The target was a DUF736 domain-containing protein from unclassified Bosea.

Target sequence: MAVIGEFKSNGNGIVGNVRTLSVRFQARLHPIERVSRDAPDFRVTGNGAEVGAGWNAVSGDGEPYISLKLDDPSFNAPITAALWPGETEGDYTLIWNRPKREA

Starting minibinder sequence: DSPFADMTPEERREFHADFTEFFARRLARILREGRRNGRSNADTRDRVERMTRFFARVMRAFLAS

Structure prediction before any mutation:
């Protein structure tokens, strides 16, 4: 696992930086109204460009988080990570886990 | 969807070890900053409690998966 970002809520969304060995950009989660059951709760931009989406989610024990899916032609692979409420109200920590390999 | 879905027992052990190490490093930083910046003991205690609560939230989700 890796912590790949720290984010803060402000009046217009959730903003932070995503940093890995090969990827570094400022990201913003923009709240949006869902148009269907599977539609995202957030549109995600990176350096002003569309890079993905986010969904409000709840873990099996009832802890809230935001599921992020990020992809861009410059990424070696899509980034899937969980954005957890952090130690201070309004702060979030972006935690990445390696995806399971498919045979 | 769980962010911990489909983990093998080995992957679960690795996450547990890595996240515990992350918590330990963050805690050490909070304590070090408390000494260097002249923060009150109450302020440092509050930061430790909040960091511990964060760690517990993620671990509860992980252990329940």
């Amino acid at each position: 696992m890796a912590v790949i970002g720290e984010f803060k809520s402000n009046g217009n969304g959730i903003v932070g930086n995503v940093r890995t060995l090969s990827v570094r950009f400022q990201a913003r989660l923009h709240p949006i109204e869902r148009v269907s059951r599977d539609a995202p709760d957030f549109r995600v931009t990176g350096n002003g460009a569309e890079v993905g989406a986010g969904w409000n989610a709840v873990s099996g024990d009832g802890e809230p988080y935001i599921s992020l899916k990020l992809d861009d032609p410059s990424f070696n692979a899509p980034i899937t990570a969980a954005l957890w409420p952090g130690e201070t109200e309004g702060d979030y920590t972006l935690i990445w886990n390696r995806p399971k390999r498919e045979a | 969807d769980s962010p911990f879905a489909d983990m093998t027992p080995e992957e679960r052990r690795e996450f547990h070890a890595d996240f515990t190490e992350f918590f330990a490093r963050r805690l050490a930083r909070i304590l070090r900053e408390g000494r260097r910046n002249g923060r009150s003991n109450a302020d440092t205690r509050d930061r430790v409690e909040r960091m511990t609560r964060f760690f517990a939230r993620v671990m509860r989700a992980f252990l329940a998966s």

All structures and effects described here were predicted by computer, and none was tested by experiment.

When introduced into the starting binder, which served as the initial working design, F22→Q impaired predicted binding. In the binder's first helix, F22 had rested against M1 and V3 of the target, whereas the mutant could not be placed on the target with confidence. Both target side chains are nonpolar, so a polar amide was probably a poor substitute for the phenyl ring. F22 was retained.

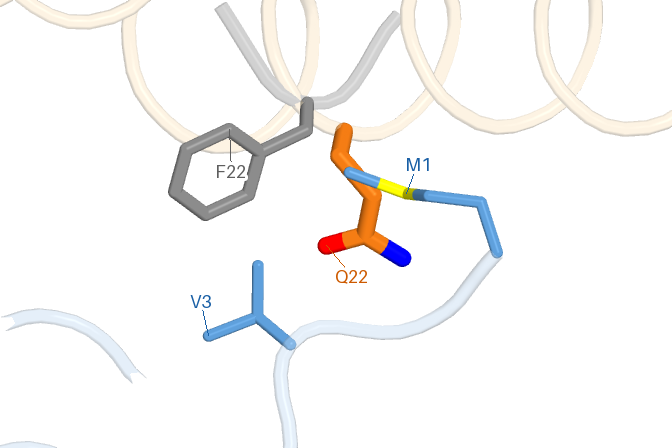
F22→Q is shown with the old side chain in gray, the new one in orange, and target residues M1 and V3 in blue. Throughout, dashed lines are the polar contacts of just the one model drawn; some don't hold up in repeat predictions, and the text doesn't count them.

F54→H, in the binder's second helix, amounted to a downgrade in modelled binding. The phenylalanine had lain across target P85, G86, E87 and T93, where a strand runs into a loop. With histidine, no reliable binding arrangement emerged. Its ring is also flat, but smaller and more polar, and may have covered this surface less well. The mutation was discarded.

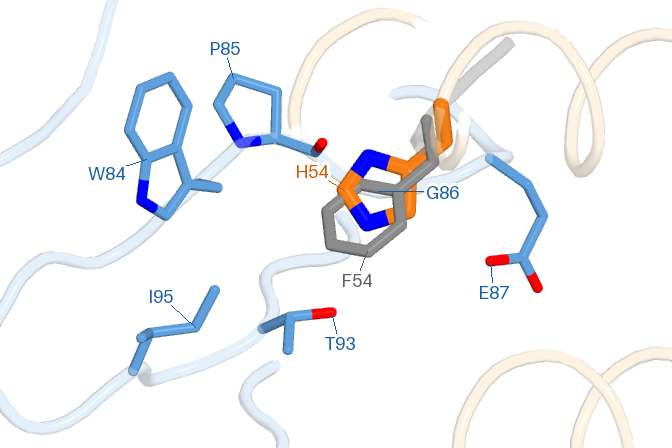
F54→H is shown with target W84, P85, G86, E87, T93 and I95.

When F54→Y was made instead, predicted binding went down sharply. The model no longer settled on a complex, although tyrosine preserves the whole ring that had met target P85 through E87 and T93. The only addition was a hydroxyl, which may have lacked either room or a hydrogen-bonding partner. The working design kept F54.

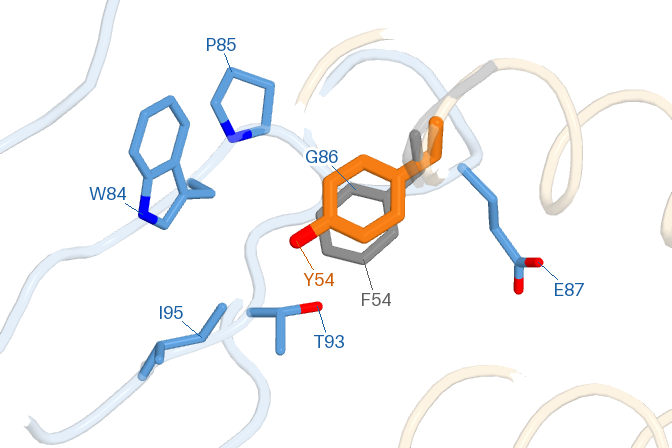
F54→Y appears beside the target's W84 to E87 segment, T93 and I95.

F19→Y was evaluated for its effect on binding, and the prediction was unfavorable. From the first helix, binder F19 had touched the target's M1 and I95, but the mutant's position on the target was uncertain. Neither of those side chains is a good partner for a hydroxyl, so added polarity or bulk plausibly explained the loss. The mutation was not kept.

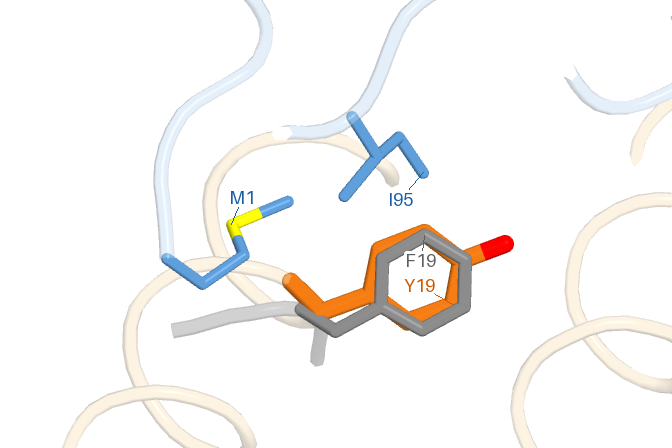
F19→Y is drawn with target M1 and I95.

R60→V was expected to weaken the complex with the target. On the second helix, binder R60 had formed salt bridges with target D61 and E63, while the valine mutant gave no trustworthy structure of the complex. A short, uncharged side chain cannot make such bridges, which suggested that this acidic patch favored a positive partner. Arginine stayed in place.

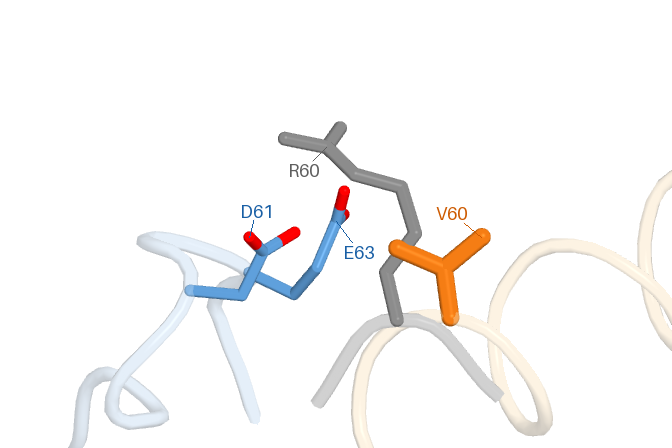
R60→V is shown near target D61 and E63.

F19→L rendered the binder less potent in the predictions. Leucine preserved the nonpolar character that had seemed to suit target M1 and I95, yet the mutant found no well-defined way to bind. Hydrophobicity alone was apparently insufficient here, and the branched side chain may have fitted less well than the flat ring. The working design was unchanged.

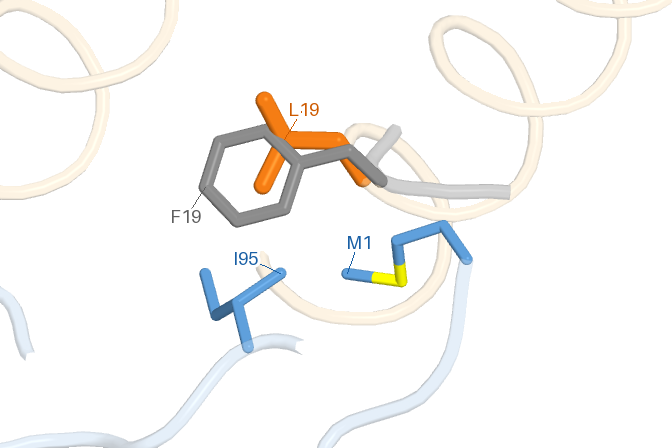
F19→L appears alongside target M1 and I95.

When introduced into the second helix, V58→R severely impaired predicted binding. Binder V58 had sat against the indole ring of target W84, and the mutant could not be docked with any certainty. Arginine can lie against tryptophan on an open surface, but here it probably brought too much length and charge into a small nonpolar space. The valine was retained.

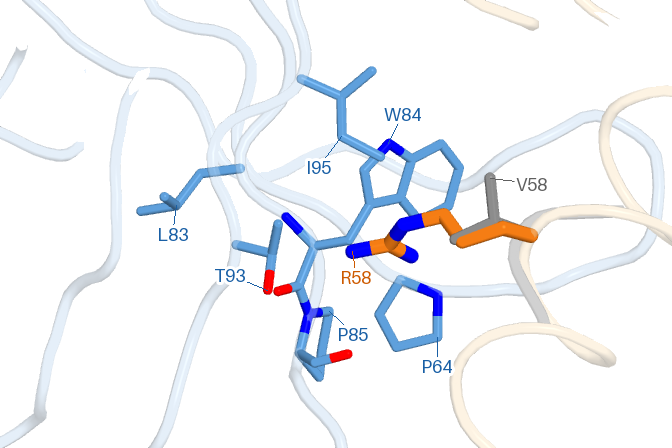
V58→R is laid onto the earlier design's pose, with target P64, L83, W84, P85, T93 and I95.

D1→A could be thought of as a neutral mutation for computed binding. At the tip of the binder's N-terminal loop, D1 had hydrogen-bonded to target Y65 through its backbone, and alanine did the same. Because that bond used main-chain atoms, the acidic side chain seemed dispensable. With no clear gain, the working design kept D1.

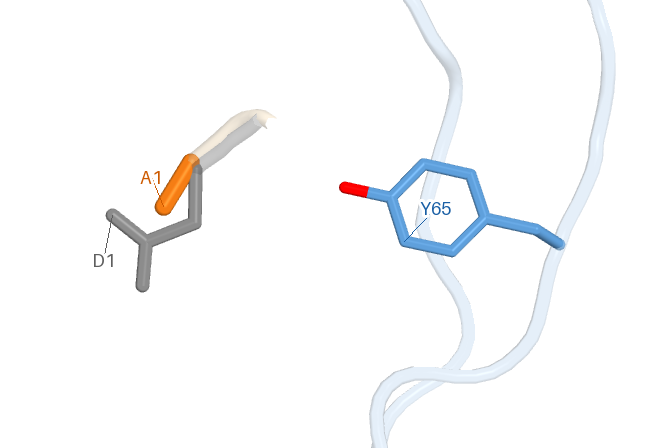
D1→A is shown with target Y65.

With F54→I in the binder, predicted binding went down. The ring's packing on target P85, G86, E87 and T93 gave way to an unresolved complex. Isoleucine is nonpolar, so polarity could not account for every loss at this position. Taken with histidine and tyrosine, it suggested that the surface preferred a side chain both flat and nonpolar. F54 again remained.

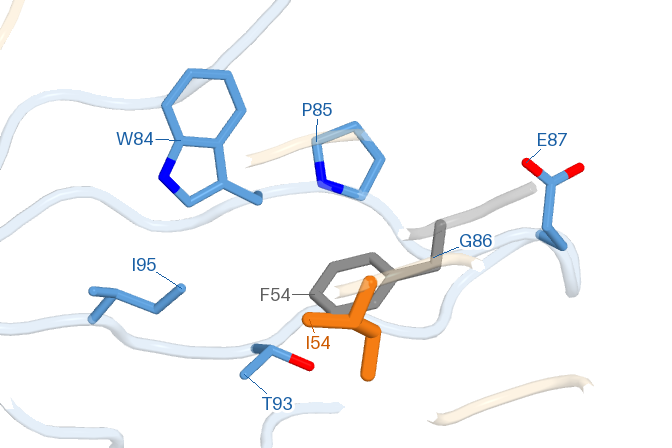
F54→I is drawn among target W84, P85, G86, E87, T93 and I95.

F19→Q was assessed, and the computed verdict on binding was strongly unfavorable. No dependable arrangement replaced the one in which binder F19 met target M1 and I95. Glutamine both removed the ring and brought an amide to a nonpolar patch. The cost of stripping water from that amide might explain why it fared worse than leucine. The mutant was set aside.

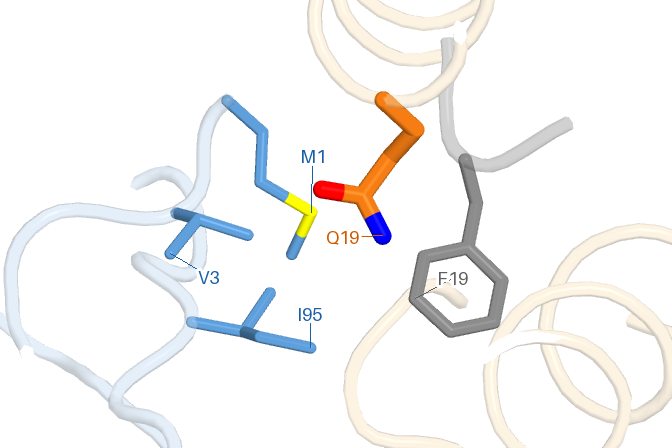
F19→Q is shown beside target M1, V3 and I95.

E11→H was expected to strengthen the complex. Near the start of the first helix, binder E11 had made no lasting contact with the target, whereas histidine settled against target R98. An imidazole ring can stack on arginine, so the gain may have come from extending the interface along this target loop. Elsewhere, binder D6 gained a main-chain hydrogen bond with target K100, and binder F22 lost touch with target M1. The mutant became the working design.

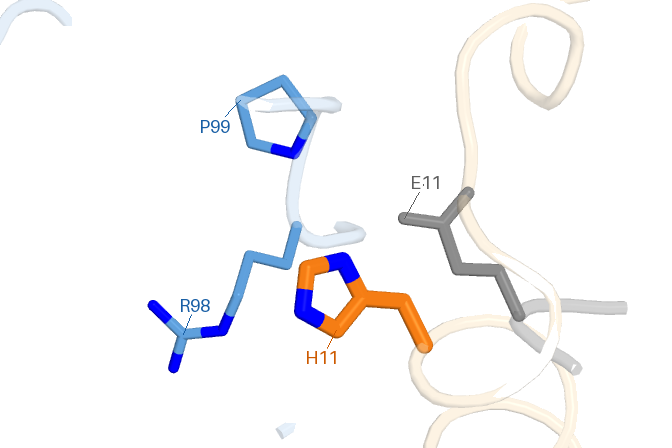
E11→H appears with target R98 and P99.

D6→E rendered this new working design less potent at binding, according to the model. In the binder's N-terminal loop, D6 had been hydrogen-bonded backbone to backbone with target K100. Glutamate still leaned against K100, but the bond was gone. Since the charge was unchanged, the longer side chain may have nudged the main chains out of alignment. D6 was kept.

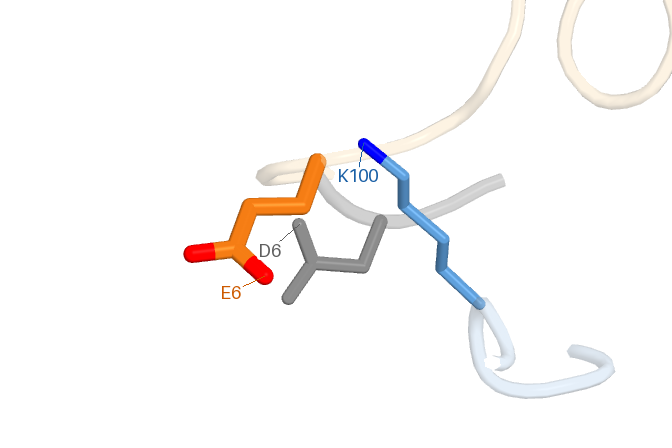
D6→E is drawn next to target K100.

When introduced into the working design, F19→M greatly improved predicted binding. In this background, binder F19 had contacted target A2, V3 and I95, and methionine kept A2 and I95. The binder's N-terminal loop also shifted: S2 gained a backbone hydrogen bond to target Y65, P3 reached target S59, and F4 moved from target W84 to N97.

Methionine is nonpolar, unbranched and flexible, and may have let the binder seat itself in a way that rigid rings, branched leucine and polar glutamine did not. That comparison was tentative, because the other substitutions had been made before H11 was present. M19 was carried forward with H11.

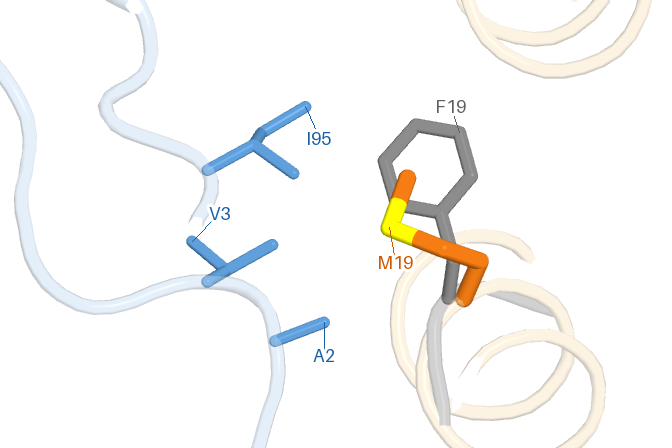
F19→M is shown with target A2, V3 and I95.

F15→L represented a major downgrade in predicted binding. One helical turn from M19, binder F15 had spanned target A2, I95 and N97, linking the target's N-terminus with a stretch near its other end. The leucine mutant had no convincing placement. Its smaller side chain probably could not cover the same span, and the mutation was dropped.

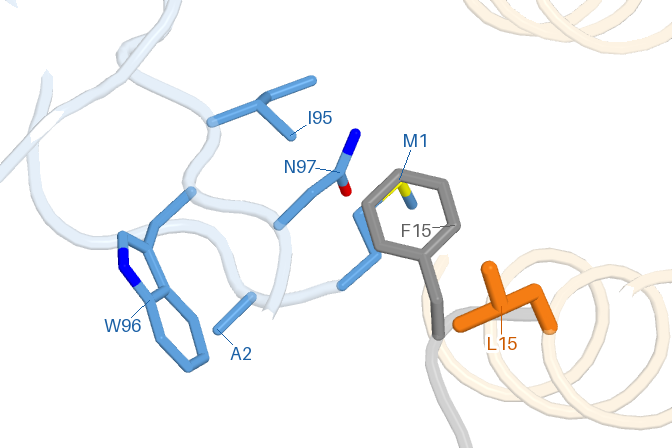
F15→L appears among target M1, A2, I95, W96 and N97.

When R50→H was made in the second helix, modelled binding fell steeply. Binder R50 had lain against target E87, hydrogen-bonded to its backbone, and also bonded to target T88. Histidine preserved the interactions with E87 but not with T88, perhaps for lack of reach. The binder's loop also lost the backbone bonds from S2 to target Y65 and from A5 to target N97, along with the contact between P3 and target S59, so the penalty may not have been purely local. R50 was retained.

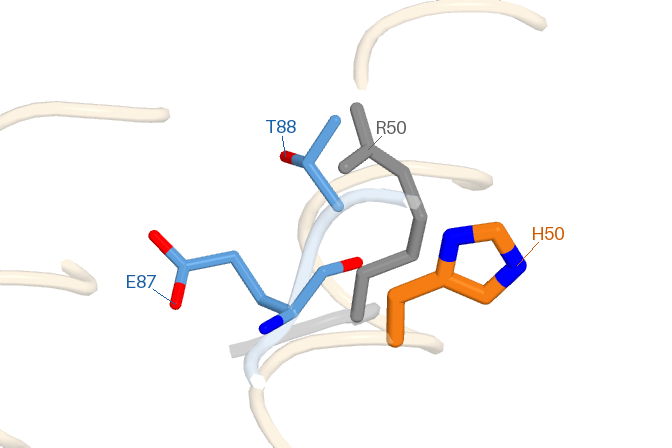
R50→H is drawn with target E87 and T88.

R60→H was evaluated, and its predicted effect on binding was highly unfavorable. In the working design, R60 formed a salt bridge with target E63, whereas histidine touched and hydrogen-bonded to target D61. The binder's loop rearranged as well. S2 lost its bond to target Y65, P3 exchanged target S59 for A82 and a backbone bond to N97, and F4 returned from target N97 to W84. Histidine is mostly uncharged at neutral pH, so, as with valine, loss of positive charge was a likely cause. The mutation was rejected.

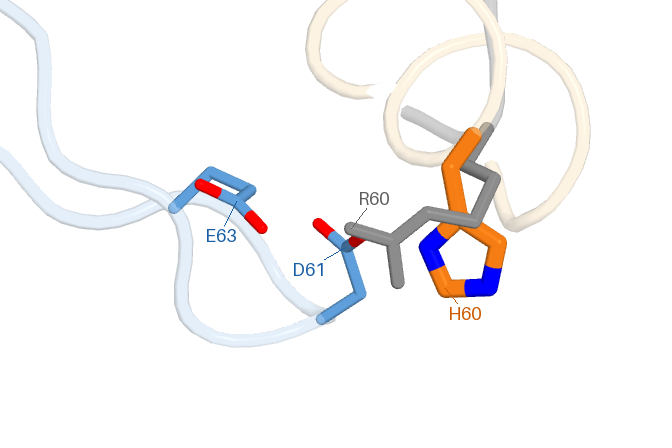
R60→H is shown beside target D61 and E63.

F15→Q was expected to weaken the complex substantially. It removed the binder ring that had covered target A2, I95 and N97, and left the bound structure too uncertain for new contacts to be read. Because nonpolar leucine and polar glutamine both fared badly, the breadth of the aromatic ring seemed to matter beyond its hydrophobicity. F15 stayed.

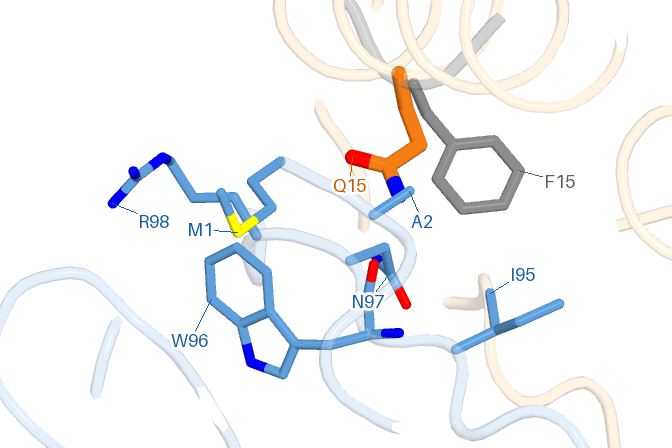
F15→Q is overlaid on the earlier design's pose, with target M1, A2, I95, W96, N97 and R98.

D6→L left the binder's predicted potency about where it had been. Leucine gave up the aspartate's packing against target K100 but preserved the hydrogen bond between their backbones, and binder F4 regained contact with target W84. Glutamate had kept the charge and lost the bond, while leucine did the reverse, which pointed to the bond as the more important feature. The mutation was not adopted.

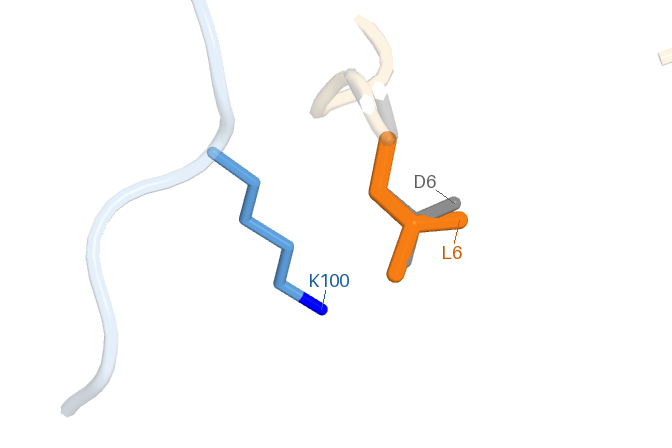
D6→L appears next to target K100.

When introduced into the working design, R60→K had little effect on predicted binding. Lysine rested against target D61 in place of the arginine's salt bridge to target E63, and binder F4 picked up target W84. That particular bridge therefore seemed replaceable. Set beside valine and histidine, lysine suggested that a long, positive side chain near the acidic patch was enough. R60 was left in place.

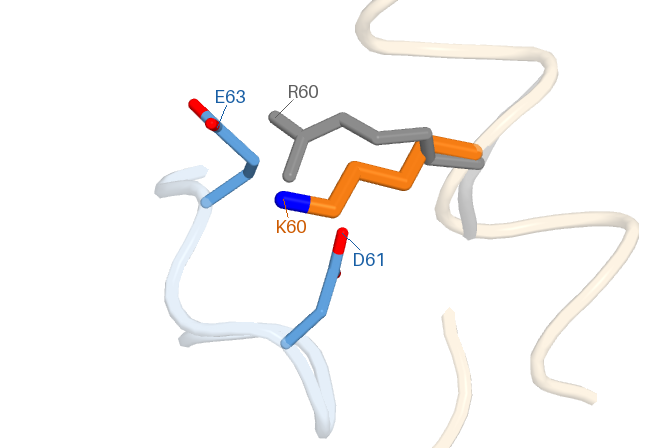
R60→K is drawn with target D61 and E63.

The best design overall carried E11→H and F19→M. It was predicted to bind far better than the starting binder, and its interface was modelled with confidence.

Final sequence: DSPFADMTPEHRREFHADMTEFFARRLARILREGRRNGRSNADTRDRVERMTRFFARVMRAFLAS

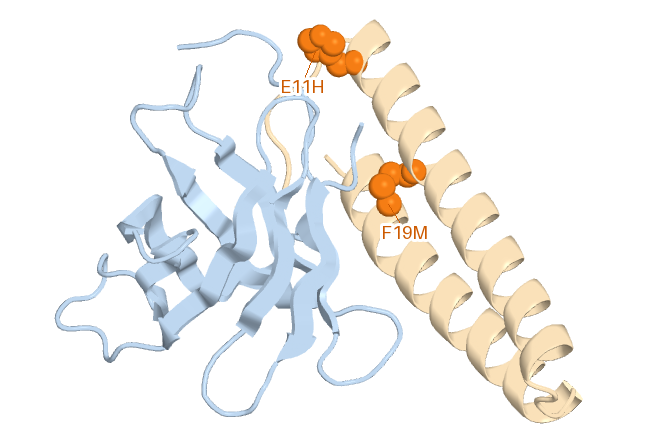
The whole final complex is shown with the target in pale blue, the binder in pale orange, and the changed side chains, H11 and M19, as orange spheres.

The predictions favored a binder whose first helix presented a nonpolar face to target A2, V3 and I95, with phenylalanine at positions 15 and 22 and flexible methionine at 19. Histidine at 11 extended that face to target R98. On the second helix, they favored a plain phenyl ring at 54 over target P85 through E87, small nonpolar valine at 58 against target W84, arginine at 50 reaching target T88, and arginine or lysine at 60 beside target D61 and E63. At binder loop positions 1 and 6, backbone hydrogen bonds to target Y65 and K100 appeared to matter more than side-chain charge.

The predictions disfavored polar or charged groups at binder positions 15, 19, 22, 54 and 58, and branched aliphatic replacements at 15, 19 and 54. They also argued against shorter, uncharged residues at 50 and 60, and against even a conservative change at 6 if it cost the backbone bond.